Minibinder mutations against a NifU N-terminal domain protein

The target is the NIF system FeS cluster assembly NifU N-terminal domain-containing protein from Bacillota.

Target sequence: MQDEGGYVFLRLAILVERDIISQCGFYTAPEIPGSIVDAMSVIAAAAEGKAIMAAALISGESIKSALSELNLSDSELKKSADIAALMLHECLRNYSMKYNQARQERLSKAKSGQ

Starting binder sequence: PSPRRNELPKLDPADPPPDEILVRLPGIPASVLAPIEIRTIGDRGKVELVLERASPEAAREALRAA

Predicted starting complex, target first:
Amino acid sequence: MQDEGGYVFLRLAILVERDIISQCGFYTAPEIPGSIVDAMSVIAAAAEGKAIMAAALISGESIKSALSELNLSDSELKKSADIAALMLHECLRNYSMKYNQARQERLSKAKSGQ
Amino acid sequence: PSPRRNELPKLDPADPPPDEILVRLPGIPASVLAPIEIRTIGDRGKVELVLERASPEAAREALRAA
Repeated sequence: MQDEGGYVFLRLAILVERDIISQCGFYTAPEIPGSIVDAMSVIAAAAEGKAIMAAALISGESIKSALSELNLSDSELKKSADIAALMLHECLRNYSMKYNQARQERLSKAKSGQ
Repeated sequence: PSPRRNELPKLDPADPPPDEILVRLPGIPASVLAPIEIRTIGDRGKVELVLERASPEAAREALRAA
């Protein structure tokens, strides 16, 4: 299996300011199913303006009701919602890990520079 | 409304941004969505998650298999 990557098909980005997601945006490639595009749009709108801890509670189930107007099977709605929620949670996890790393570095530097 | 086109956030060039994180994943992870413990201390930062495959066909297959 030669899957070397290089074709970007989904993106999710958050900008965090003072523990608040001030912006959340996404990109989907043209061939992505509309249900996934709608799920990405719903989760980006739900996350924007939330504190990190509040955004962490957003789940695939919490956004399915916003997708209920789509004429799709329950399994397709669930898959689309779960993909969007997964992407958000990975963004939040990476933010938390990087922030804690940077904080520890600043604290170590401050003590050493005394 | 349905913003099929959306703008990815950018850092304000007038502010001193703390960090920008780019995470690249090869397609959709196999992991099940589960509660994630997130511990944060507020500051500024941008995190961007990027999913990619070798081709549009591979991307469609990854989404179909997920």

All structures and binding effects described here are computed predictions, not measurements.

Design 1. With the starting binder as the template, mutating glutamate 52 to serine is computed to be strongly unfavorable. Glu52, in the binder's third strand, lies against target Val8, and the mutant has no reliable pose. Serine may be too short to cover that hydrophobic neighbor.

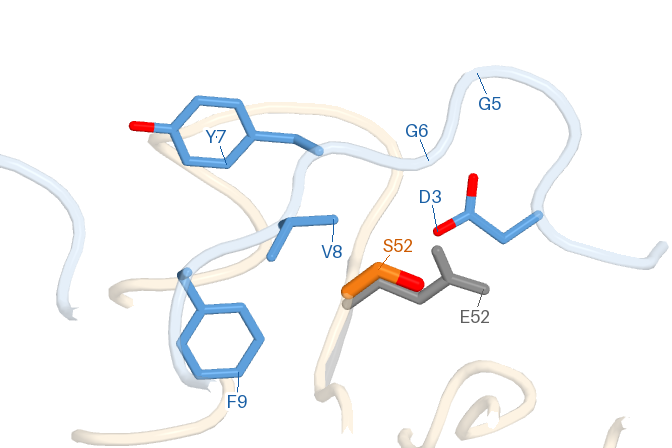
Glutamate 52 to serine near target Tyr7, Val8 and Phe9, with the old side chain gray, the new one orange and target residues blue. Throughout, dashed lines are the polar contacts of just the one model drawn; only those that persist from model to model count as bonds in the text.

Design 2. Changing aspartate 19 to asparagine and isoleucine 36 to methionine gives a binder predicted to bind much worse. Asp19, in the first strand, has no lasting target contact, while Ile36, in the second, rests on target His89 and Arg93. No dependable complex emerges, and either mutation could be responsible.

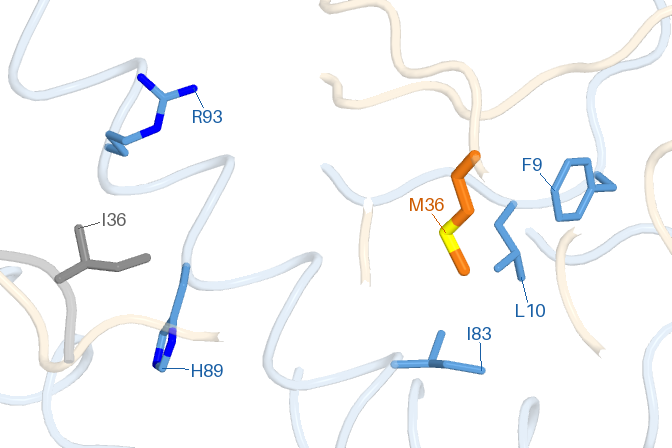
Isoleucine 36 to methionine, overlaid on the template's pose near target His89 and Arg93.

Design 3. For proline 1 to asparagine, the predicted effect is strongly negative. The binder's first residue makes no persistent contact with the target, so the contacts do not explain why the pose becomes uncertain.

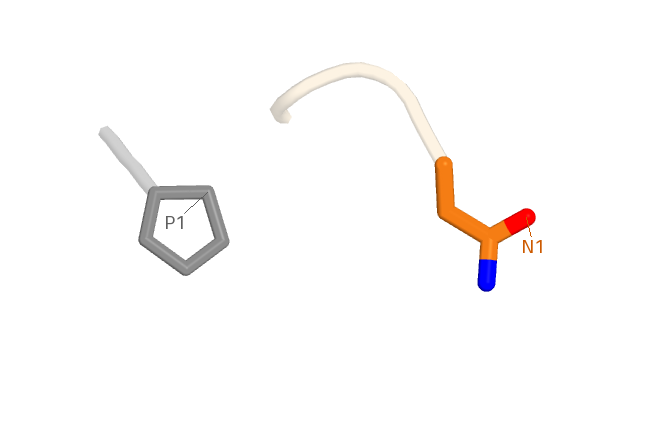
Proline 1 to asparagine, overlaid on the template's pose, with no target residue close enough to draw.

Design 4. Aspartate 19 to glutamine is computed to be highly unfavorable, and the binder cannot be placed with confidence. As in design 2, an acid becomes a neutral amide. The charge may matter, although Asp19 has no consistent partner in this template.

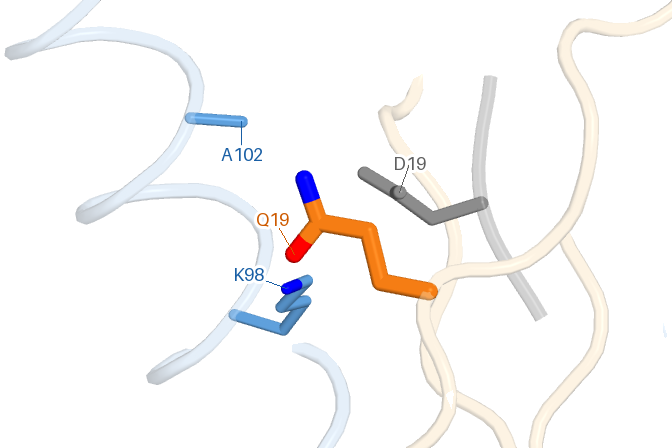
Aspartate 19 to glutamine, overlaid on the template's pose near target Lys98 and Ala102.

Design 5. The lysine 46 to valine mutant is predicted to bind far worse. Lys46, in the third strand, only grazes target Ala13, Ile14 and Leu15. Valine generally suits strands, and these faint contacts do not account for the loss of a reliable pose.

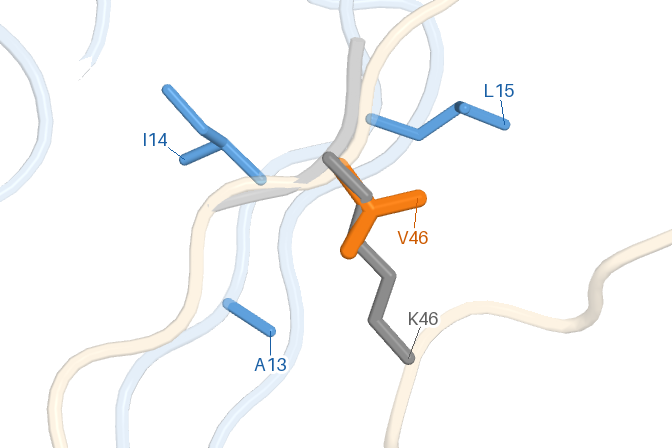
Lysine 46 to valine beside target Ala13, Ile14 and Leu15.

Design 6. Proline 3 to leucine has a negative predicted effect. Pro3, in the binder's N-terminal loop, just brushes target Ser41, and the mutant's placement is uncertain. A larger hydrophobic side chain may have little to gain there.

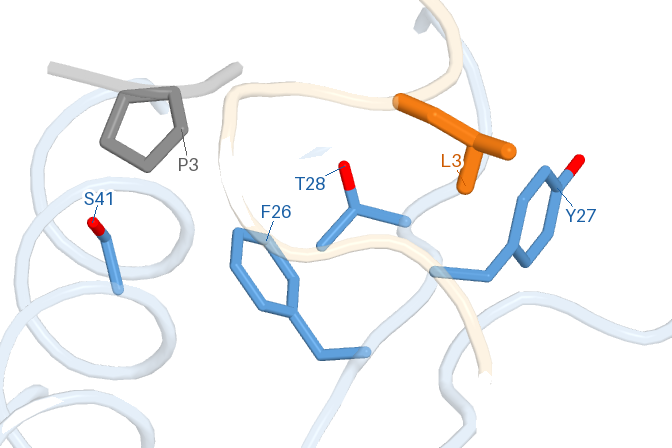
Proline 3 to leucine, overlaid on the template's pose near target Phe26, Tyr27, Thr28 and Ser41.

Design 7. Proline 1 to asparagine together with arginine 53 to alanine is computed to be favorable. Asn1 stays free of the target. Ala53, in the third strand, keeps arginine's backbone hydrogen bond to target Tyr7 and its packing on Phe9. Elsewhere, binder Arg5 gains contacts with target Phe26 and Thr28, while binder Leu8 and Ile41 leave target Arg11 and Arg103, respectively. Since Asn1 alone was unfavorable, Ala53 probably drives the gain, perhaps because a small side chain settles more easily against Phe9. This design becomes the template, with both mutations.

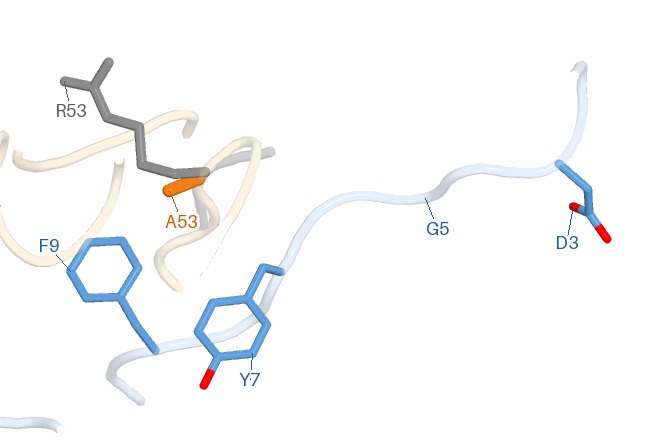
Arginine 53 to alanine beside target Tyr7 and Phe9.

Design 8. With glutamate 48 changed to alanine, the binder is predicted to bind much worse. From the third strand, Glu48 forms a salt bridge with target Arg11 and lies over Ala13. Alanine cannot pair with that charge, which likely explains why no convincing pose remains.

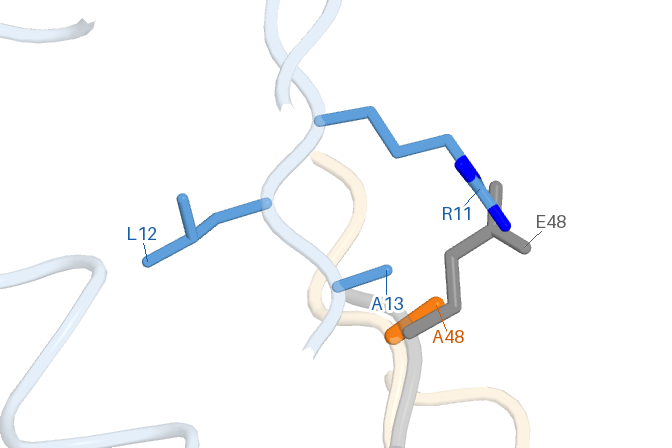
Glutamate 48 to alanine near target Arg11, Leu12 and Ala13.

Design 9. The predicted effect of glycine 45 to isoleucine is positive. This third-strand position keeps its backbone hydrogen bond to target Val16 and now also packs against Tyr95. Isoleucine plausibly adds hydrophobic burial while favoring strand geometry more than glycine does. Binder Asp19 gains a salt bridge to target Lys98 and binder Leu8 returns to target Arg11, though binder Arg5 and Lys10 lose hydrogen bonds. The template now includes Ile45.

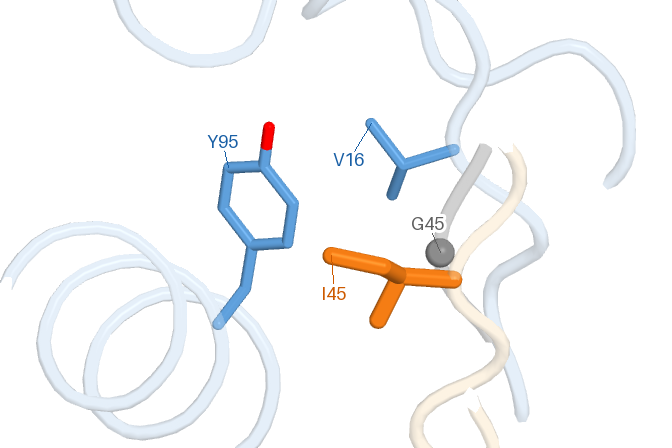
Glycine 45 to isoleucine with target Val16 and Tyr95.

Design 10. Combining isoleucine 36 to serine with valine 47 to tryptophan is computed to be very unfavorable. Ser36 gives up the packing that isoleucine now makes on target Glu90 and Asn94. In the third strand, Val47 nestles among target Ile14, Cys91 and Tyr95. Tryptophan keeps the backbone bond to Ile14, hydrogen bonds to the Cys91 backbone and reaches Asn94 and Lys98, but binder Asp19 loses its salt bridge. Lost packing, crowding or both could outweigh the added contacts.

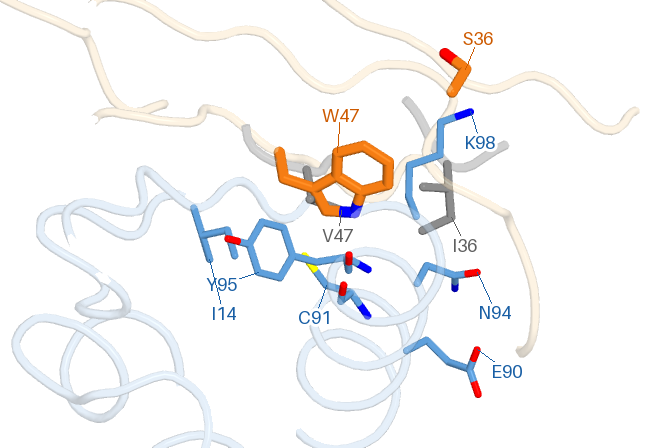
Valine 47 to tryptophan and isoleucine 36 to serine, with target Ile14, Glu90, Cys91, Asn94, Tyr95 and Lys98.

Design 11. Valine 47 to proline has a large negative predicted effect, leaving no trustworthy pose. Val47 pairs with the backbone of target Ile14. Proline lacks an amide hydrogen and bends strands, so it probably disrupts the sheet shared by the two proteins.

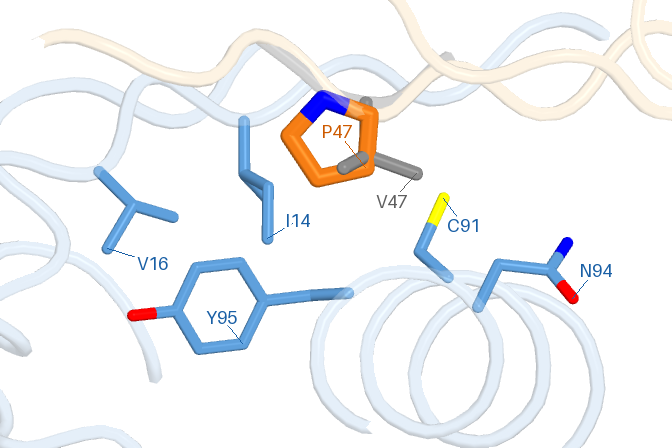
Valine 47 to proline near target Ile14, Cys91 and Tyr95.

Design 12. Glutamate 7 to glutamine plus arginine 44 to serine is computed to be neutral. Loop position 7 touches target Phe26 only lightly in either form. Arg44, in the third strand, lies against target Glu17, whereas serine contacts Leu15. Neither binder charge appears essential, and the template is unchanged.

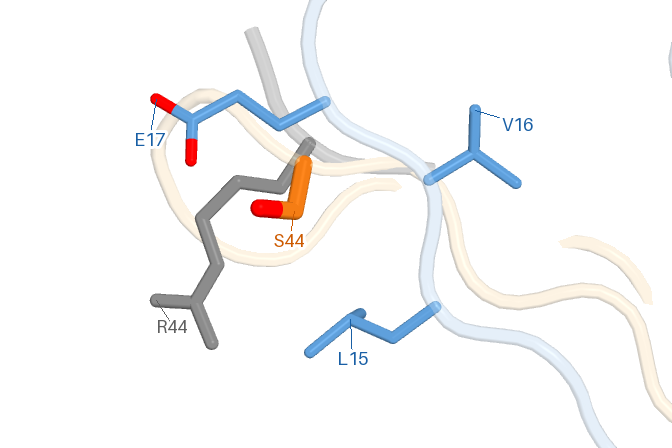
Arginine 44 to serine beside target Leu15, Val16 and Glu17.

Design 13. A binder carrying valine 32 to alanine and leucine 49 to asparagine is predicted to bind far worse. Loop residue 32 loses its contact with target Phe9. In the third strand, Asn49 keeps the backbone bond to target Leu12 and adds a hydrogen bond to the Met87 backbone, but lacks leucine's packing on Glu90. Both mutations remove hydrophobic surface, a likely cost that cannot be divided between them.

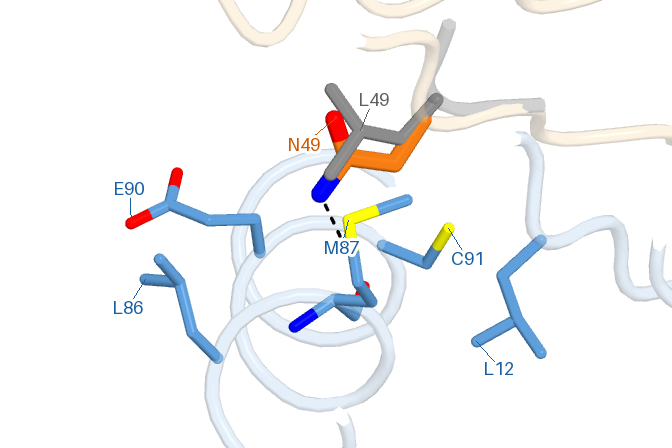
Leucine 49 to asparagine among target Leu12, Met87 and Glu90.

Design 14. Proline 3 to glutamate with arginine 60 to tyrosine leaves predicted binding about the same. Glu3 loses proline's faint touch on target Ser41. In the binder's helix, Tyr60 rests on target Pro33 where arginine rested on Glu31, possibly an even trade. Neither mutation is kept.

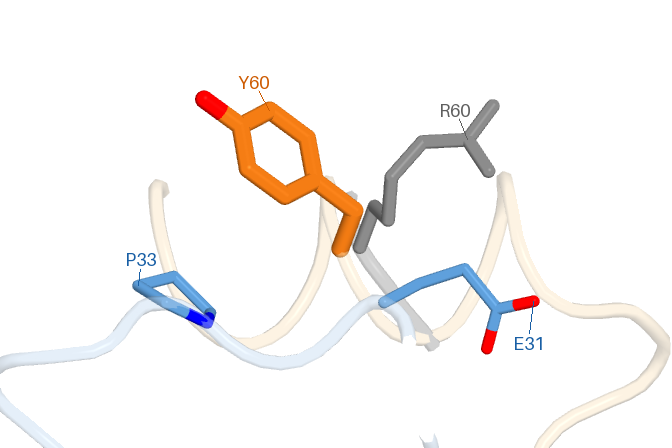
Arginine 60 to tyrosine near target Glu31 and Pro33.

Design 15. Proline 56 to alanine makes little predicted difference. Both side chains pack against target Tyr7 from the binder's helix, suggesting that a small nonpolar group is enough. The template retains proline.

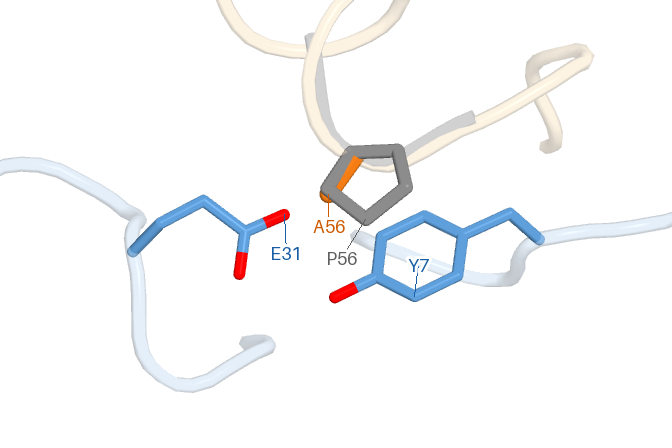
Proline 56 to alanine near target Tyr7 and Glu31.

Design 16. Mutating isoleucine 21 to arginine yields a binder predicted to bind better. Ile21, in the first strand, by now scarcely reaches target Asn94, whereas arginine hydrogen bonds to it. A long polar side chain seems better matched to this amide, even though binder Asp43 ends up near the like-charged target Glu17. This design is the new template.

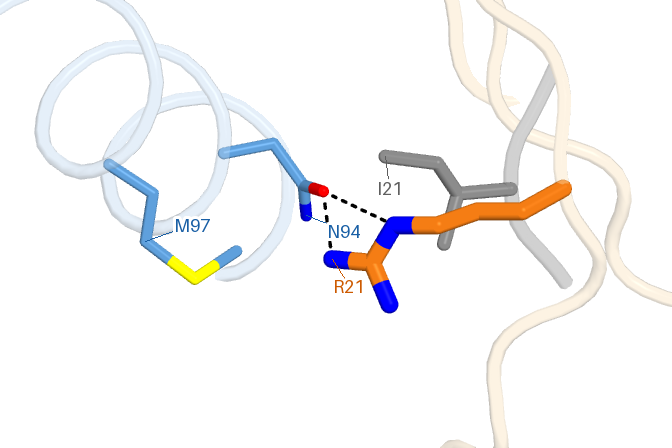
Isoleucine 21 to arginine with target Asn94 and Met97.

Design 17. Leucine 25 to lysine with serine 55 to phenylalanine is computed to be strongly unfavorable. Both sit in binder loops, Leu25 against target Leu86 and Glu90, and Ser55 in marginal contact with target Tyr7. The mutant has no reliable pose, perhaps from placing a charge on Leu86 or extra bulk beside Tyr7.

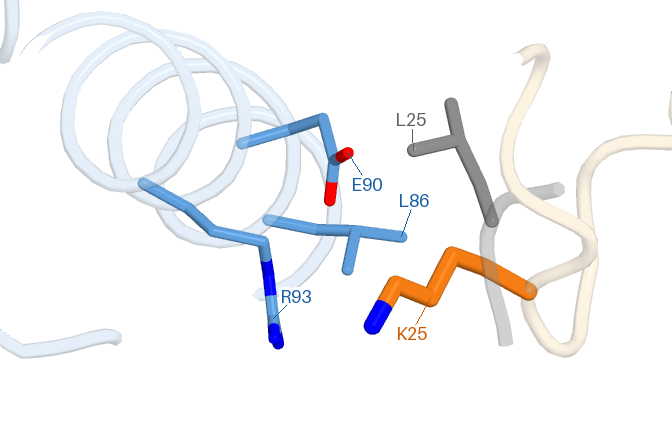
Leucine 25 to lysine, overlaid on the template's pose near target Leu86, Glu90 and Arg93.

Design 18. Valine 47 to proline, now in the Arg21 template, again has a strongly negative predicted effect. The pose is uncertain as before, consistent with a need for intact backbone pairing with target Ile14.

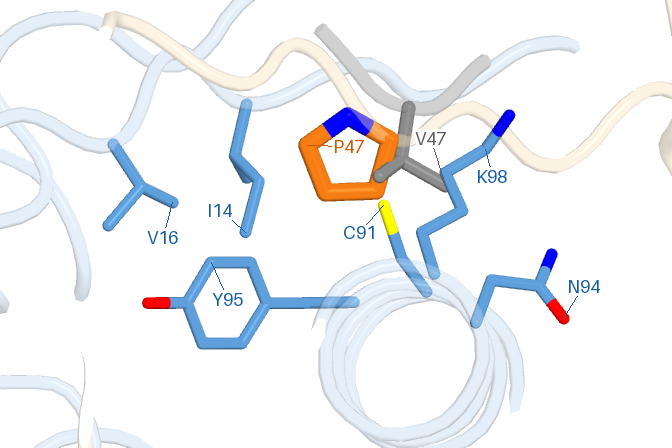
Valine 47 to proline near target Ile14, Cys91, Tyr95 and Lys98.

Design 19. Proline 3 to aspartate is computed to be essentially neutral. Neither residue holds a contact with the target, although binder Arg4 gains packing on target Phe26 and binder Arg5 a hydrogen bond to target Thr28. As design 14 suggested, an acid is tolerated here, and the template stands.

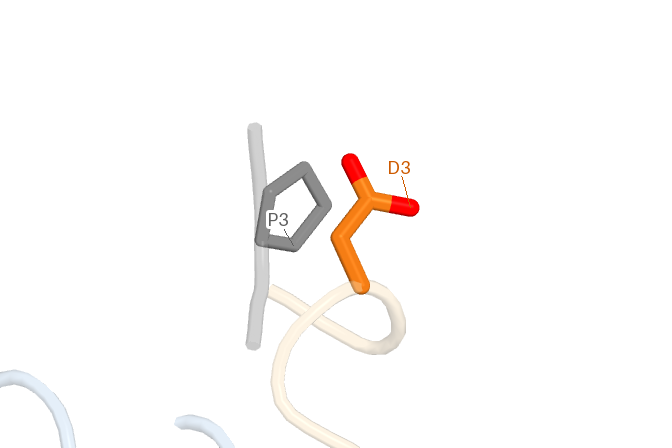
Proline 3 to aspartate, with the template overlaid on the new pose and no target residue close enough to draw.

The best binder is design 16, which carries Asn1, Arg21, Ile45 and Ala53. Its interface is modelled with confidence, and it is predicted to bind far better than the starting binder.

Final binder sequence: NSPRRNELPKLDPADPPPDERLVRLPGIPASVLAPIEIRTIGDRIKVELVLEAASPEAAREALRAA

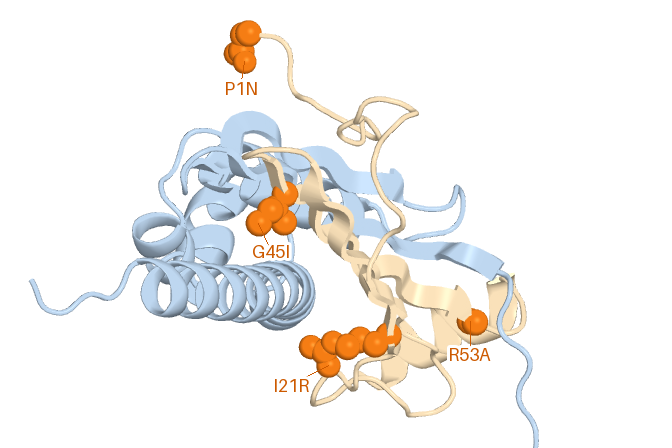
The final complex, with the target pale blue, the binder pale orange and side chains that differ from the start as orange spheres.

Against this target, the predictions favor an unbroken binder strand whose residues 45, 47, 49, 51 and 53 pair with the target backbone between Val16 and Tyr7. Its hydrophobic side chains help carry the interface: Ile45 on target Tyr95, Val47 on Ile14 and Cys91, Leu49 on Met87, Leu51 on Phe9 and Leu10, and a small Ala53 on Phe9. On the strand's other face, they favor Glu48 opposite target Arg11, Glu52 over target Val8, and keeping Lys46.

Beside the strand, the preferred pattern has binder Arg21 hydrogen bonding to target Asn94, binder Asp19 paired with target Lys98, and nonpolar residues at binder positions 25, 32 and 36, though those three were only changed in pairs with other mutations. Binder positions 7, 44, 56 and 60 appear more tolerant. The predictions argue against proline at 47, removing the acids at 19, 48 and 52, leucine at 3, and probably against trading hydrophobic packing for small or polar side chains.